# Mutating a nanobody against a bacterial macro domain

The target was a macro domain-containing protein from Pseudomonadota, and the sequence used may be a single domain of it. The site spanned helices, strands and loops, mixing exposed hydrophobic side chains with histidines and acidic residues.

Target sequence: MPVFVFGSNTAGRHGKGAALFARQQHGAIHGQGEGLQGNAYAIPTKGQRPDRSLFTLPLEQIRAGVDRFLAFAASRPDIQFEVTPIGCGLAGYKHAEIAPMFEDAPANCHLPAEFLTFGSVVADRIAAPAIRFPRR

Starting nanobody sequence: EVQLAESGGGLVEPGGSLRLSCAASGRDFYEFYMGWGRQAPGKQRELVATISRFDFTNYVDSVKGRFTISRDNAKNTVYLQMNSLKPEDTAVYYCNAFRFGGGADDYDSWGQGTQVTVSS

Backbone model:
Amino acid sequence: MPVFVFGSNTAGRHGKGAALFARQQHGAIHGQGEGLQGNAYAIPTKGQRPDRSLFTLPLEQIRAGVDRFLAFAASRPDIQFEVTPIGCGLAGYKHAEIAPMFEDAPANCHLPAEFLTFGSVVADRIAAPAIRFPRR
Amino acid sequence: EVQLAESGGGLVEPGGSLRLSCAASGRDFYEFYMGWGRQAPGKQRELVATISRFDFTNYVDSVKGRFTISRDNAKNTVYLQMNSLKPEDTAVYYCNAFRFGGGADDYDSWGQGTQVTVSS
């Protein structure tokens, strides 16, 4: 069963949109803002202020979370991942701003059609796995 | 906009089977997550089966092994095969179409529902 990859807030408040769906249908864990949880994987796209209000993370921070996800996916070729257009819902970024982050996604990542339409690189299946290291 | 029309409901004995169909109209059916929800009297609506745009399926525990969701993108149709029906499966069943992460294009659409009654 493929892992559902969704955009989260750093506090793990899975209350709306894809995060709520992940909690209700894929076992996402309240309070866990990033990483594998149940049959879901959270990539942070929003942060939480001390007053508990949410804000959209800068693209550089989202890219860092995407890079961590892609490294995890490359290390687990036994797992299939279903990727949603993270950052493009409640966080408010356009597909063209997020899609390039997935340029080198390994073959076990099923990318959303919205990313392919806006110039995303489709992950190819190759004999040697591609491993991306985190960027600064 | 996506419009959804369910069919195939009815009265069935415990242990019986029904096949629900949902005809979807609108552009880009293949881009949607599709699902079946149900609402029993006095209860909140719950999604019981979903199928992604990549044909990955998910089920709640109460229907696993008994219900099968499928889609036919050529016919813009979603199906729910319901086997080994129990009285607790009695509900109005709703087809659902949803899309995540599209900015202003995010939405959640439900059909009008079809009654399933499991009674001896």

All structures were modeled, and the binding effects are estimates that no experiment has tested. Numbering is sequential along each chain rather than by an antibody scheme, and every mutation was in the nanobody.

At the start, Tyr33 in CDR1 lay against the target's Phe4 and Glu82. In CDR2, Phe54 and Phe56 covered target Glu82 and His110. In CDR3, Phe98 and Phe100 met target Phe21, while the backbones of Gly101 and Gly103 hydrogen bonded to target His95 and Cys88, respectively.

## Arg53 to Leu, Phe56 to Pro, Asn58 to Gly

These CDR2 mutations reduced predicted binding. Arg53 had formed a salt bridge with target Glu114, Phe56 had rested on target Pro2, Glu82 and His110, and Asn58 had hydrogen bonded to target Gln25. The replacements lacked those charged, aromatic and amide groups, but the mutant could not be placed reliably and no single cause stood out. The starting sequence remained the working design.

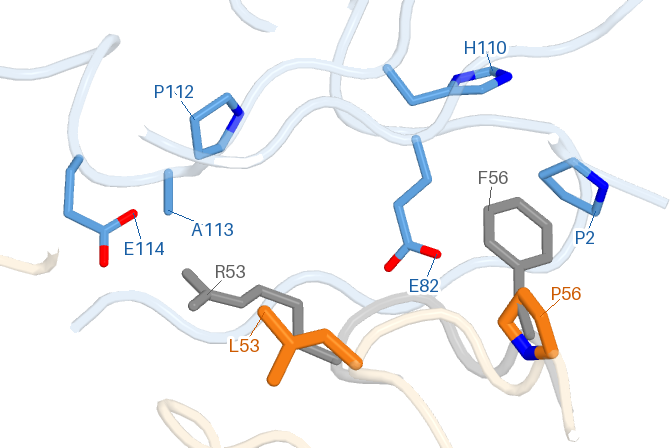
Phe56 to Pro and Arg53 to Leu near target Pro2, Glu82, His110 and Glu114, with old side chains gray, new ones orange and target residues blue. Dashes in these pictures mark polar contacts in a single prediction; only those that persist from model to model count as bonds in the text.

## Arg53 to Pro

Proline at this CDR2 position brought a predicted gain and entered the working design. The salt bridge to target Glu114 disappeared and Pro53 made no lasting contact, so its contacts did not explain the result. Proline restricts backbone rotation and may have held the loop in a useful shape.

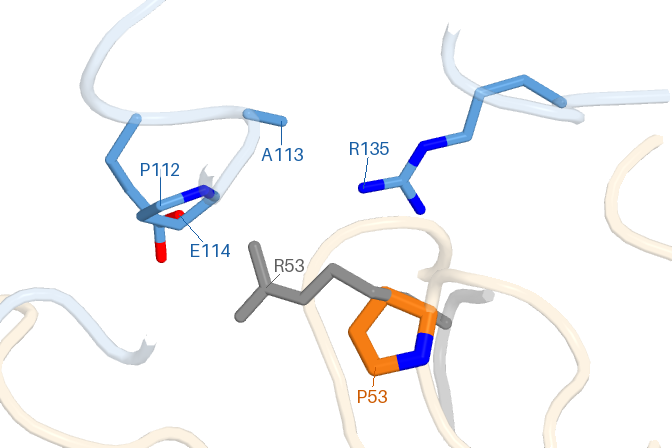
Arg53 to Pro beside target Pro112, Ala113, Glu114 and Arg135.

## Pro53 to Glu, Thr57 to Val

The predicted effect of this CDR2 pair was negative, and neither mutation was kept. Pro53 had no steady partner and Thr57 had only grazed target Met1. The mutant's placement was uncertain; losing the proline's rigidity was one possible cause.

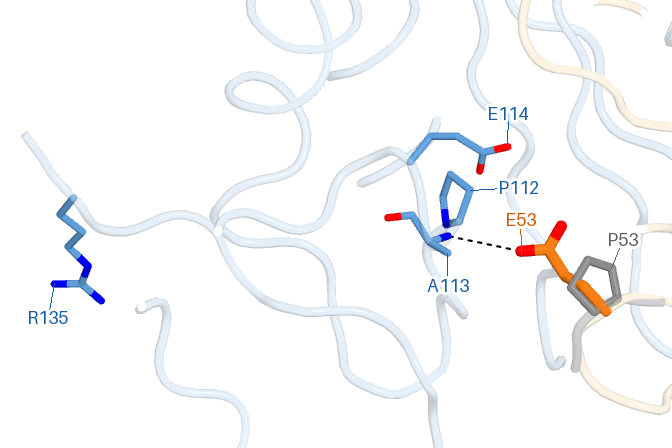
Pro53 to Glu near target Ala113, Glu114 and Arg135.

## Tyr30 to Ser, Pro53 to Thr, Gly101 to Arg

A large predicted loss followed, with no dependable model of the complex. Tyr30 in CDR1 had leaned on target Ala113, and the Gly101 backbone had bonded to target His95. A bulky arginine could have disturbed that bond, although the proline was removed too.

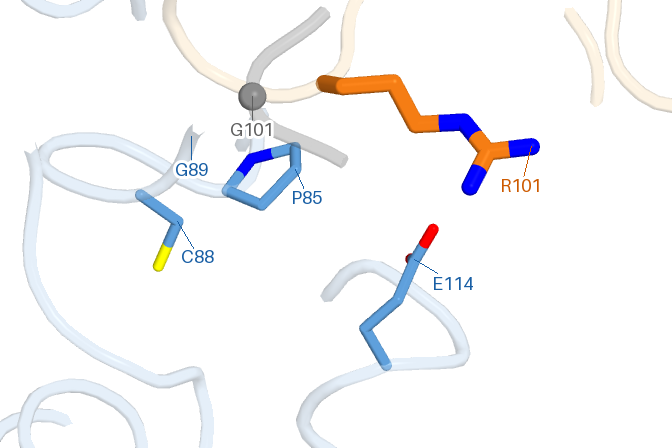
Gly101 to Arg near target Pro85, Cys88, Gly89 and Glu114.

## Tyr33 to Gln, Gly101 to Asn, Gly103 to Glu

Predicted binding fell sharply, and the mutant's orientation was unresolved. In the working design, Tyr33 sat against target Phe4 and Phe21, Gly101 bonded to target His95, and Gly103 brushed target Cys88 and Gly89. Trading a ring for an amide probably suited the hydrophobic patch poorly, and the new CDR3 side chains may have added strain.

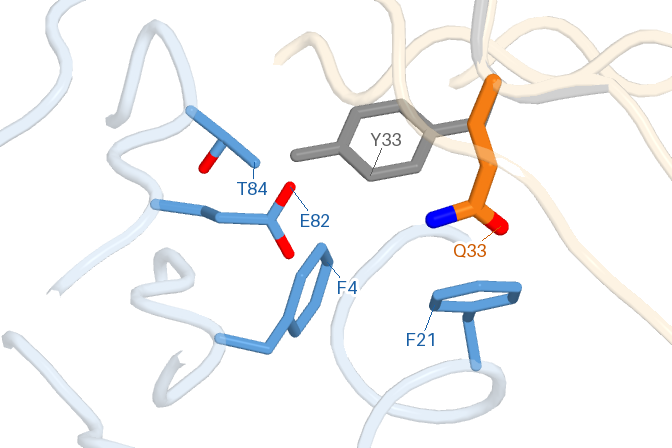
Tyr33 to Gln, overlaid on the earlier pose, with target Phe4, Phe21, Glu82 and Thr84.

## Pro53 to Leu, Phe56 to Met

This mutant showed a large predicted loss and no reliable binding position. Methionine kept position 56 hydrophobic but lacked the flat ring that had covered target Pro2, Glu82 and His110. That change or the loss of Pro53 could have been responsible.

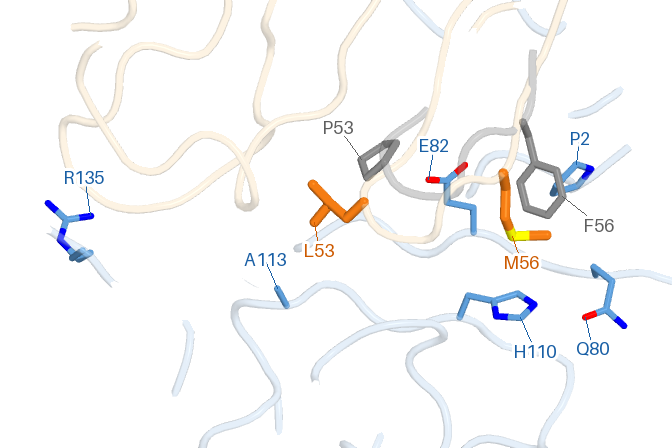
Phe56 to Met and Pro53 to Leu near target Pro2, Glu82, His110 and Ala113.

## Phe56 to Asp, Asn58 to Val

Predicted binding was greatly reduced. Aspartate put a negative charge where a ring had lain against the target's acidic Glu82. Valine replaced an asparagine that had touched target Met1 and bonded to the backbone of target Gln25. Either could have been costly, but the modeled complex was too uncertain to tell.

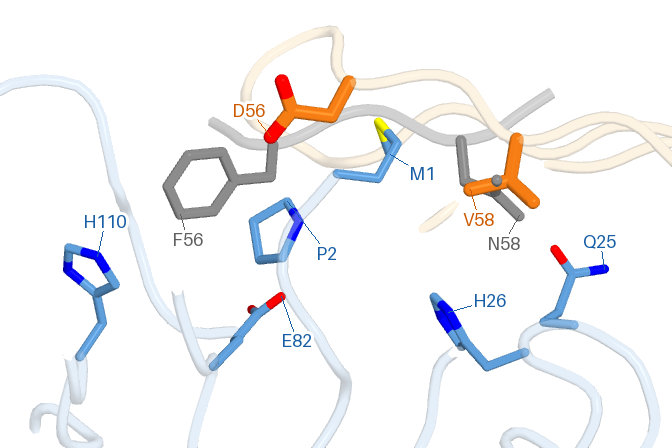
Phe56 to Asp and Asn58 to Val among target Met1, Pro2, Gln25, Glu82 and His110.

## Tyr30 to Glu, Tyr33 to Phe, Asn58 to Arg

Predicted binding was essentially unchanged, so the working design stayed as it was. Glu30 gave up the contact with target Ala113. Phe33 kept target Phe4 but touched Glu82 in place of Phe21, while the nanobody's Phe56 lost touch with Glu82. Arg58 preserved the contact with target Met1 and the bond to the Gln25 backbone. Retaining a ring at 33 and a hydrogen bond donor at 58 may have made the set tolerable.

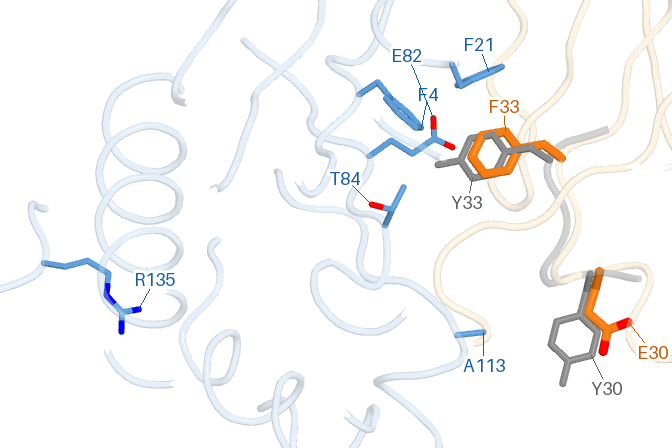
Tyr33 to Phe and Tyr30 to Glu near target Phe4, Phe21, Glu82 and Ala113.

## Pro53 to Ala, Phe100 to Trp, Gly102 to Leu

The predicted effect was strongly negative, and no trustworthy pose emerged. Phe100 had nestled among target Phe4, Gly17, Ala18, Phe21 and Thr84, where tryptophan might have been too large. Gly102 had only skimmed target Cys88 and His95. With Pro53 also gone, the cause remained open.

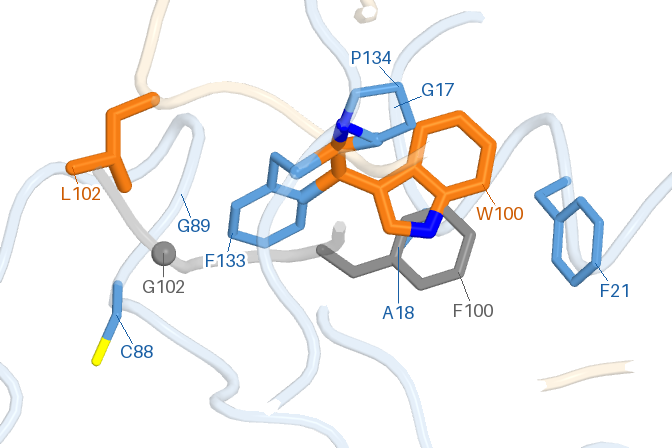
Phe100 to Trp and Gly102 to Leu near target Gly17, Ala18, Phe21 and Cys88.

## Pro53 to Gly

Glycine alone caused a large predicted loss and left the nanobody's placement in doubt. Pro53 had no stable target contact to lose. Swapping the most constrained residue for the most flexible therefore supported the idea that this position mattered through the shape of CDR2.

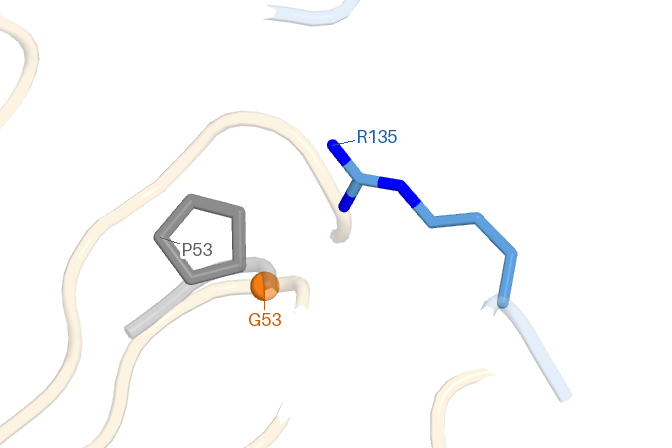
Pro53 to Gly, overlaid on the earlier pose, with target Arg135.

## Gly101 to Asp

This single CDR3 mutation greatly reduced predicted binding. Gly101 had reached target His95 through its backbone, and the mutant gave no convincing complex. Every substitution so far at 101 had accompanied a large loss, suggesting that the loop needed glycine's small size or backbone freedom.

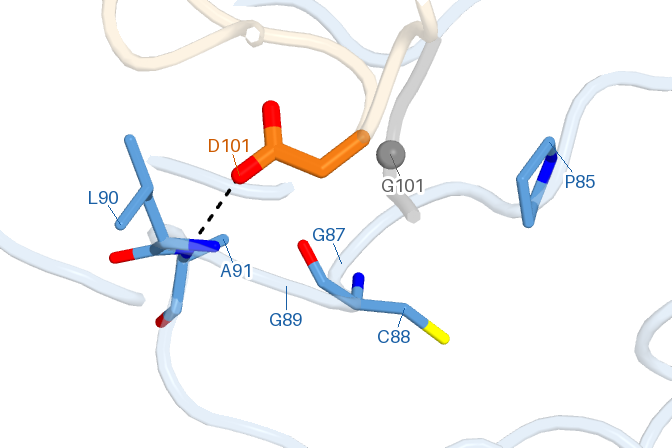
Gly101 to Asp beside target Pro85, Cys88, Gly89 and Leu90.

## Phe54 to Lys, Phe56 to Met, Gly101 to Thr

The outcome was a large predicted loss, without a well-defined pose. Phe54 had contacted target Glu82, His110, Leu111 and Pro134. The mutant removed both CDR2 rings covering target His110 and added a branched side chain at 101, and their effects could not be separated.

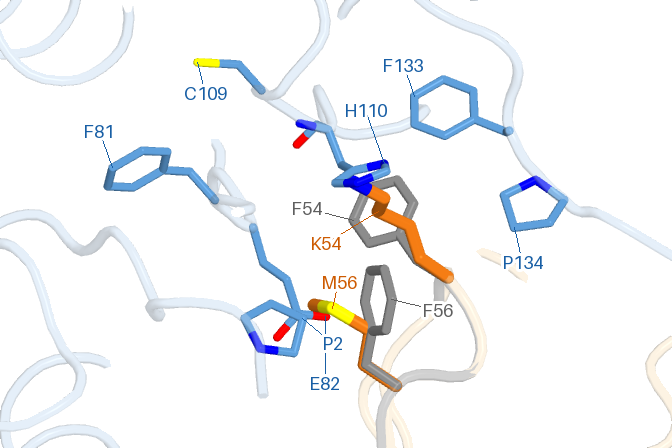
Phe54 to Lys and Phe56 to Met, overlaid on the earlier pose, with target Pro2, Glu82, His110 and Pro134.

## Tyr30 to Arg

Arginine left predicted binding about the same and was not adopted. Like glutamate earlier, it lost the contact with target Ala113 and found no steady replacement. Tolerance of either charge suggested that this CDR1 position contributed little.

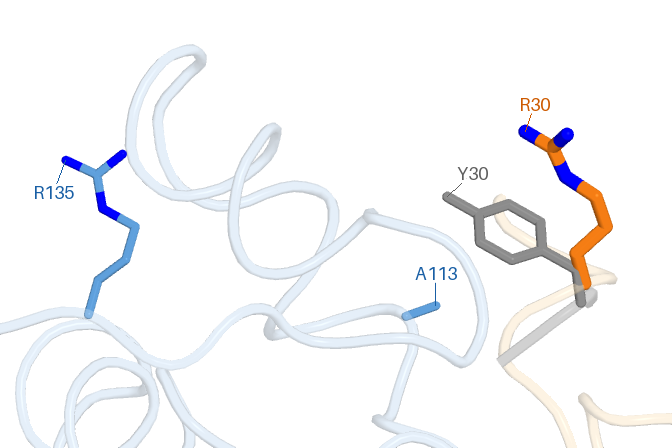
Tyr30 to Arg near target Ala113 and Arg135.

## Phe54 to His, Gly102 to Gln

Predicted binding improved greatly, and both mutations joined the working design. His54 still lay against target His110, but it also hydrogen bonded to target Glu82 and the Leu111 backbone, which phenylalanine's ring could not do. Gln102 reached target Glu114 with a hydrogen bond, where glycine had made only glancing contacts elsewhere.

The pose also shifted, bringing the nanobody's Arg99 into a salt bridge with target Glu114 and its Glu31 against target Ala113. Better pairing of the target's acidic groups plausibly helped, though this mutant could not divide the credit.

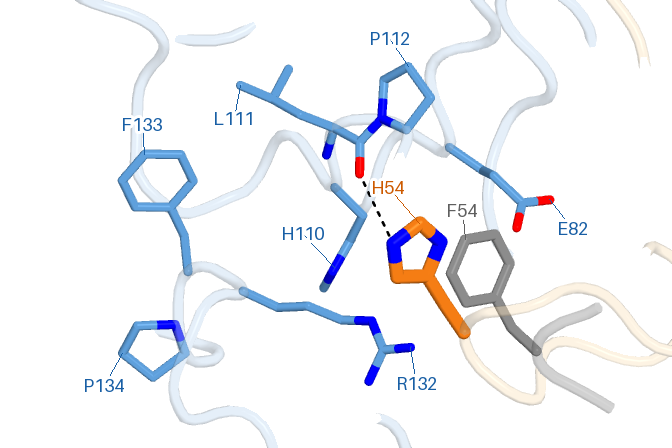
Phe54 to His among target Glu82, His110, Leu111 and Pro134.

## Glu31 to Asp, Tyr33 to Phe, Phe98 to Ile

Together these gave a predicted gain and were carried forward. Glu31 had sat near the like charge of target Glu114; the shorter Asp31 kept the Ala113 contact and formed a salt bridge with target Arg135. Phe33 gave up tyrosine's hydrogen bond to target Glu82 but extended its packing from Phe4 and Glu82 to Phe21 and Thr84. Ile98 in CDR3 maintained the contact with target Phe21.

The nanobody's Ser52 and His54 also settled against target Glu82, and its Phe56 reached target Gln80. Better charge matching and closer packing may both have contributed.

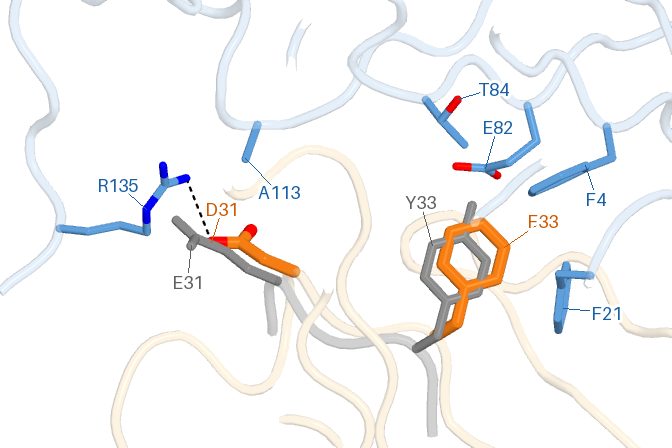
Tyr33 to Phe and Glu31 to Asp with target Phe4, Phe21, Glu82, Thr84 and Arg135.

## Phe33 to Tyr, His54 to Lys

Predicted binding was reduced, and the pair was dropped. Tyr33 regained its hydrogen bond to target Glu82 but lost Thr84. Lys54 kept target His110 and the bond to the Leu111 backbone, yet did not engage Glu82 despite its opposite charge. The nanobody's Ser52, Phe56 and Phe100 lost packing against target Glu82, Gln80 and Thr84, respectively, suggesting a looser fit.

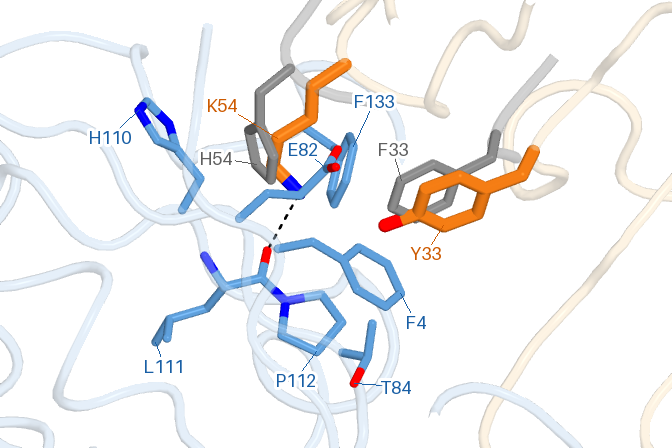
His54 to Lys and Phe33 to Tyr near target Phe4, Glu82, Thr84, His110 and Leu111.

## His54 to Phe

Restoring phenylalanine had a negative predicted effect, so His54 stayed. Phe54 lay against target Glu82, His110 and Phe133, but the hydrogen bonds to Glu82 and the Leu111 backbone were gone. The nanobody's Phe33, Ser52 and Phe56 also lost some packing. This reversal isolated a benefit of histidine, probably from combining a flat ring with polar nitrogens.

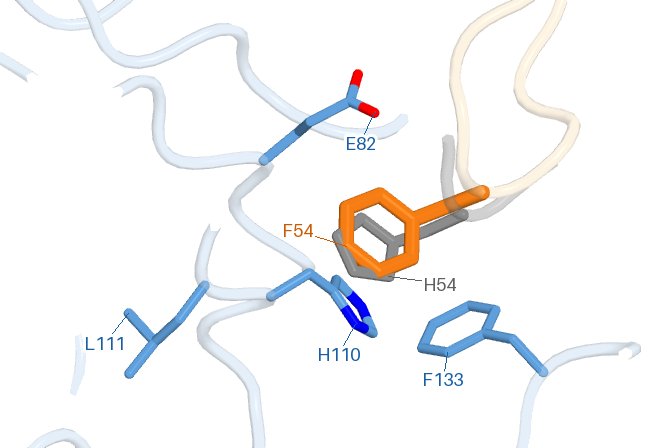
His54 to Phe beside target Glu82, His110, Leu111 and Phe133.

## The final design and the target's preferences

The best design carried Asp31, Phe33, Pro53, His54, Ile98 and Gln102. Its predicted binding was far better than the start's, and its interface was modeled with confidence.

Final nanobody sequence: EVQLAESGGGLVEPGGSLRLSCAASGRDFYDFFMGWGRQAPGKQRELVATISPHDFTNYVDSVKGRFTISRDNAKNTVYLQMNSLKPEDTAVYYCNAIRFGQGADDYDSWGQGTQVTVSS

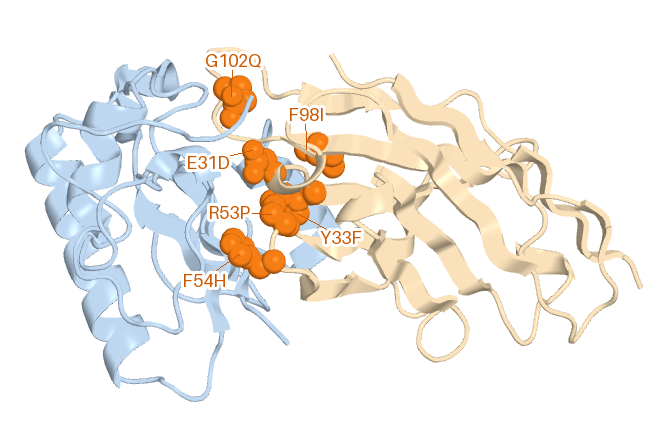
The final complex, with the target pale blue, the nanobody pale orange and side chains differing from the start as orange spheres.

The predictions favored hydrophobic cover for the target's Phe4 and Phe21 patch, supplied mainly by the nanobody's Phe33, Ile98 and Phe100. Around target Glu82, His110 and Leu111, they favored a hydrogen-bonding ring, His54, beside the aromatic Phe56. The preferred model also paired Asp31 with target Arg135, Arg99 and Gln102 with target Glu114, and Asn58 with the target's Gln25 backbone, though none of these pairings was tested alone.

Single mutations supported a rigid proline at nanobody position 53, glycine at 101 and histidine at 54, while position 30 tolerated either charge. The predictions argued against loosening CDR2, adding a side chain at 101 or stripping the polar groups from 54. Removing the ring at 33 or 56, or enlarging it at 100, also looked unfavorable, though only in mutants that carried other changes.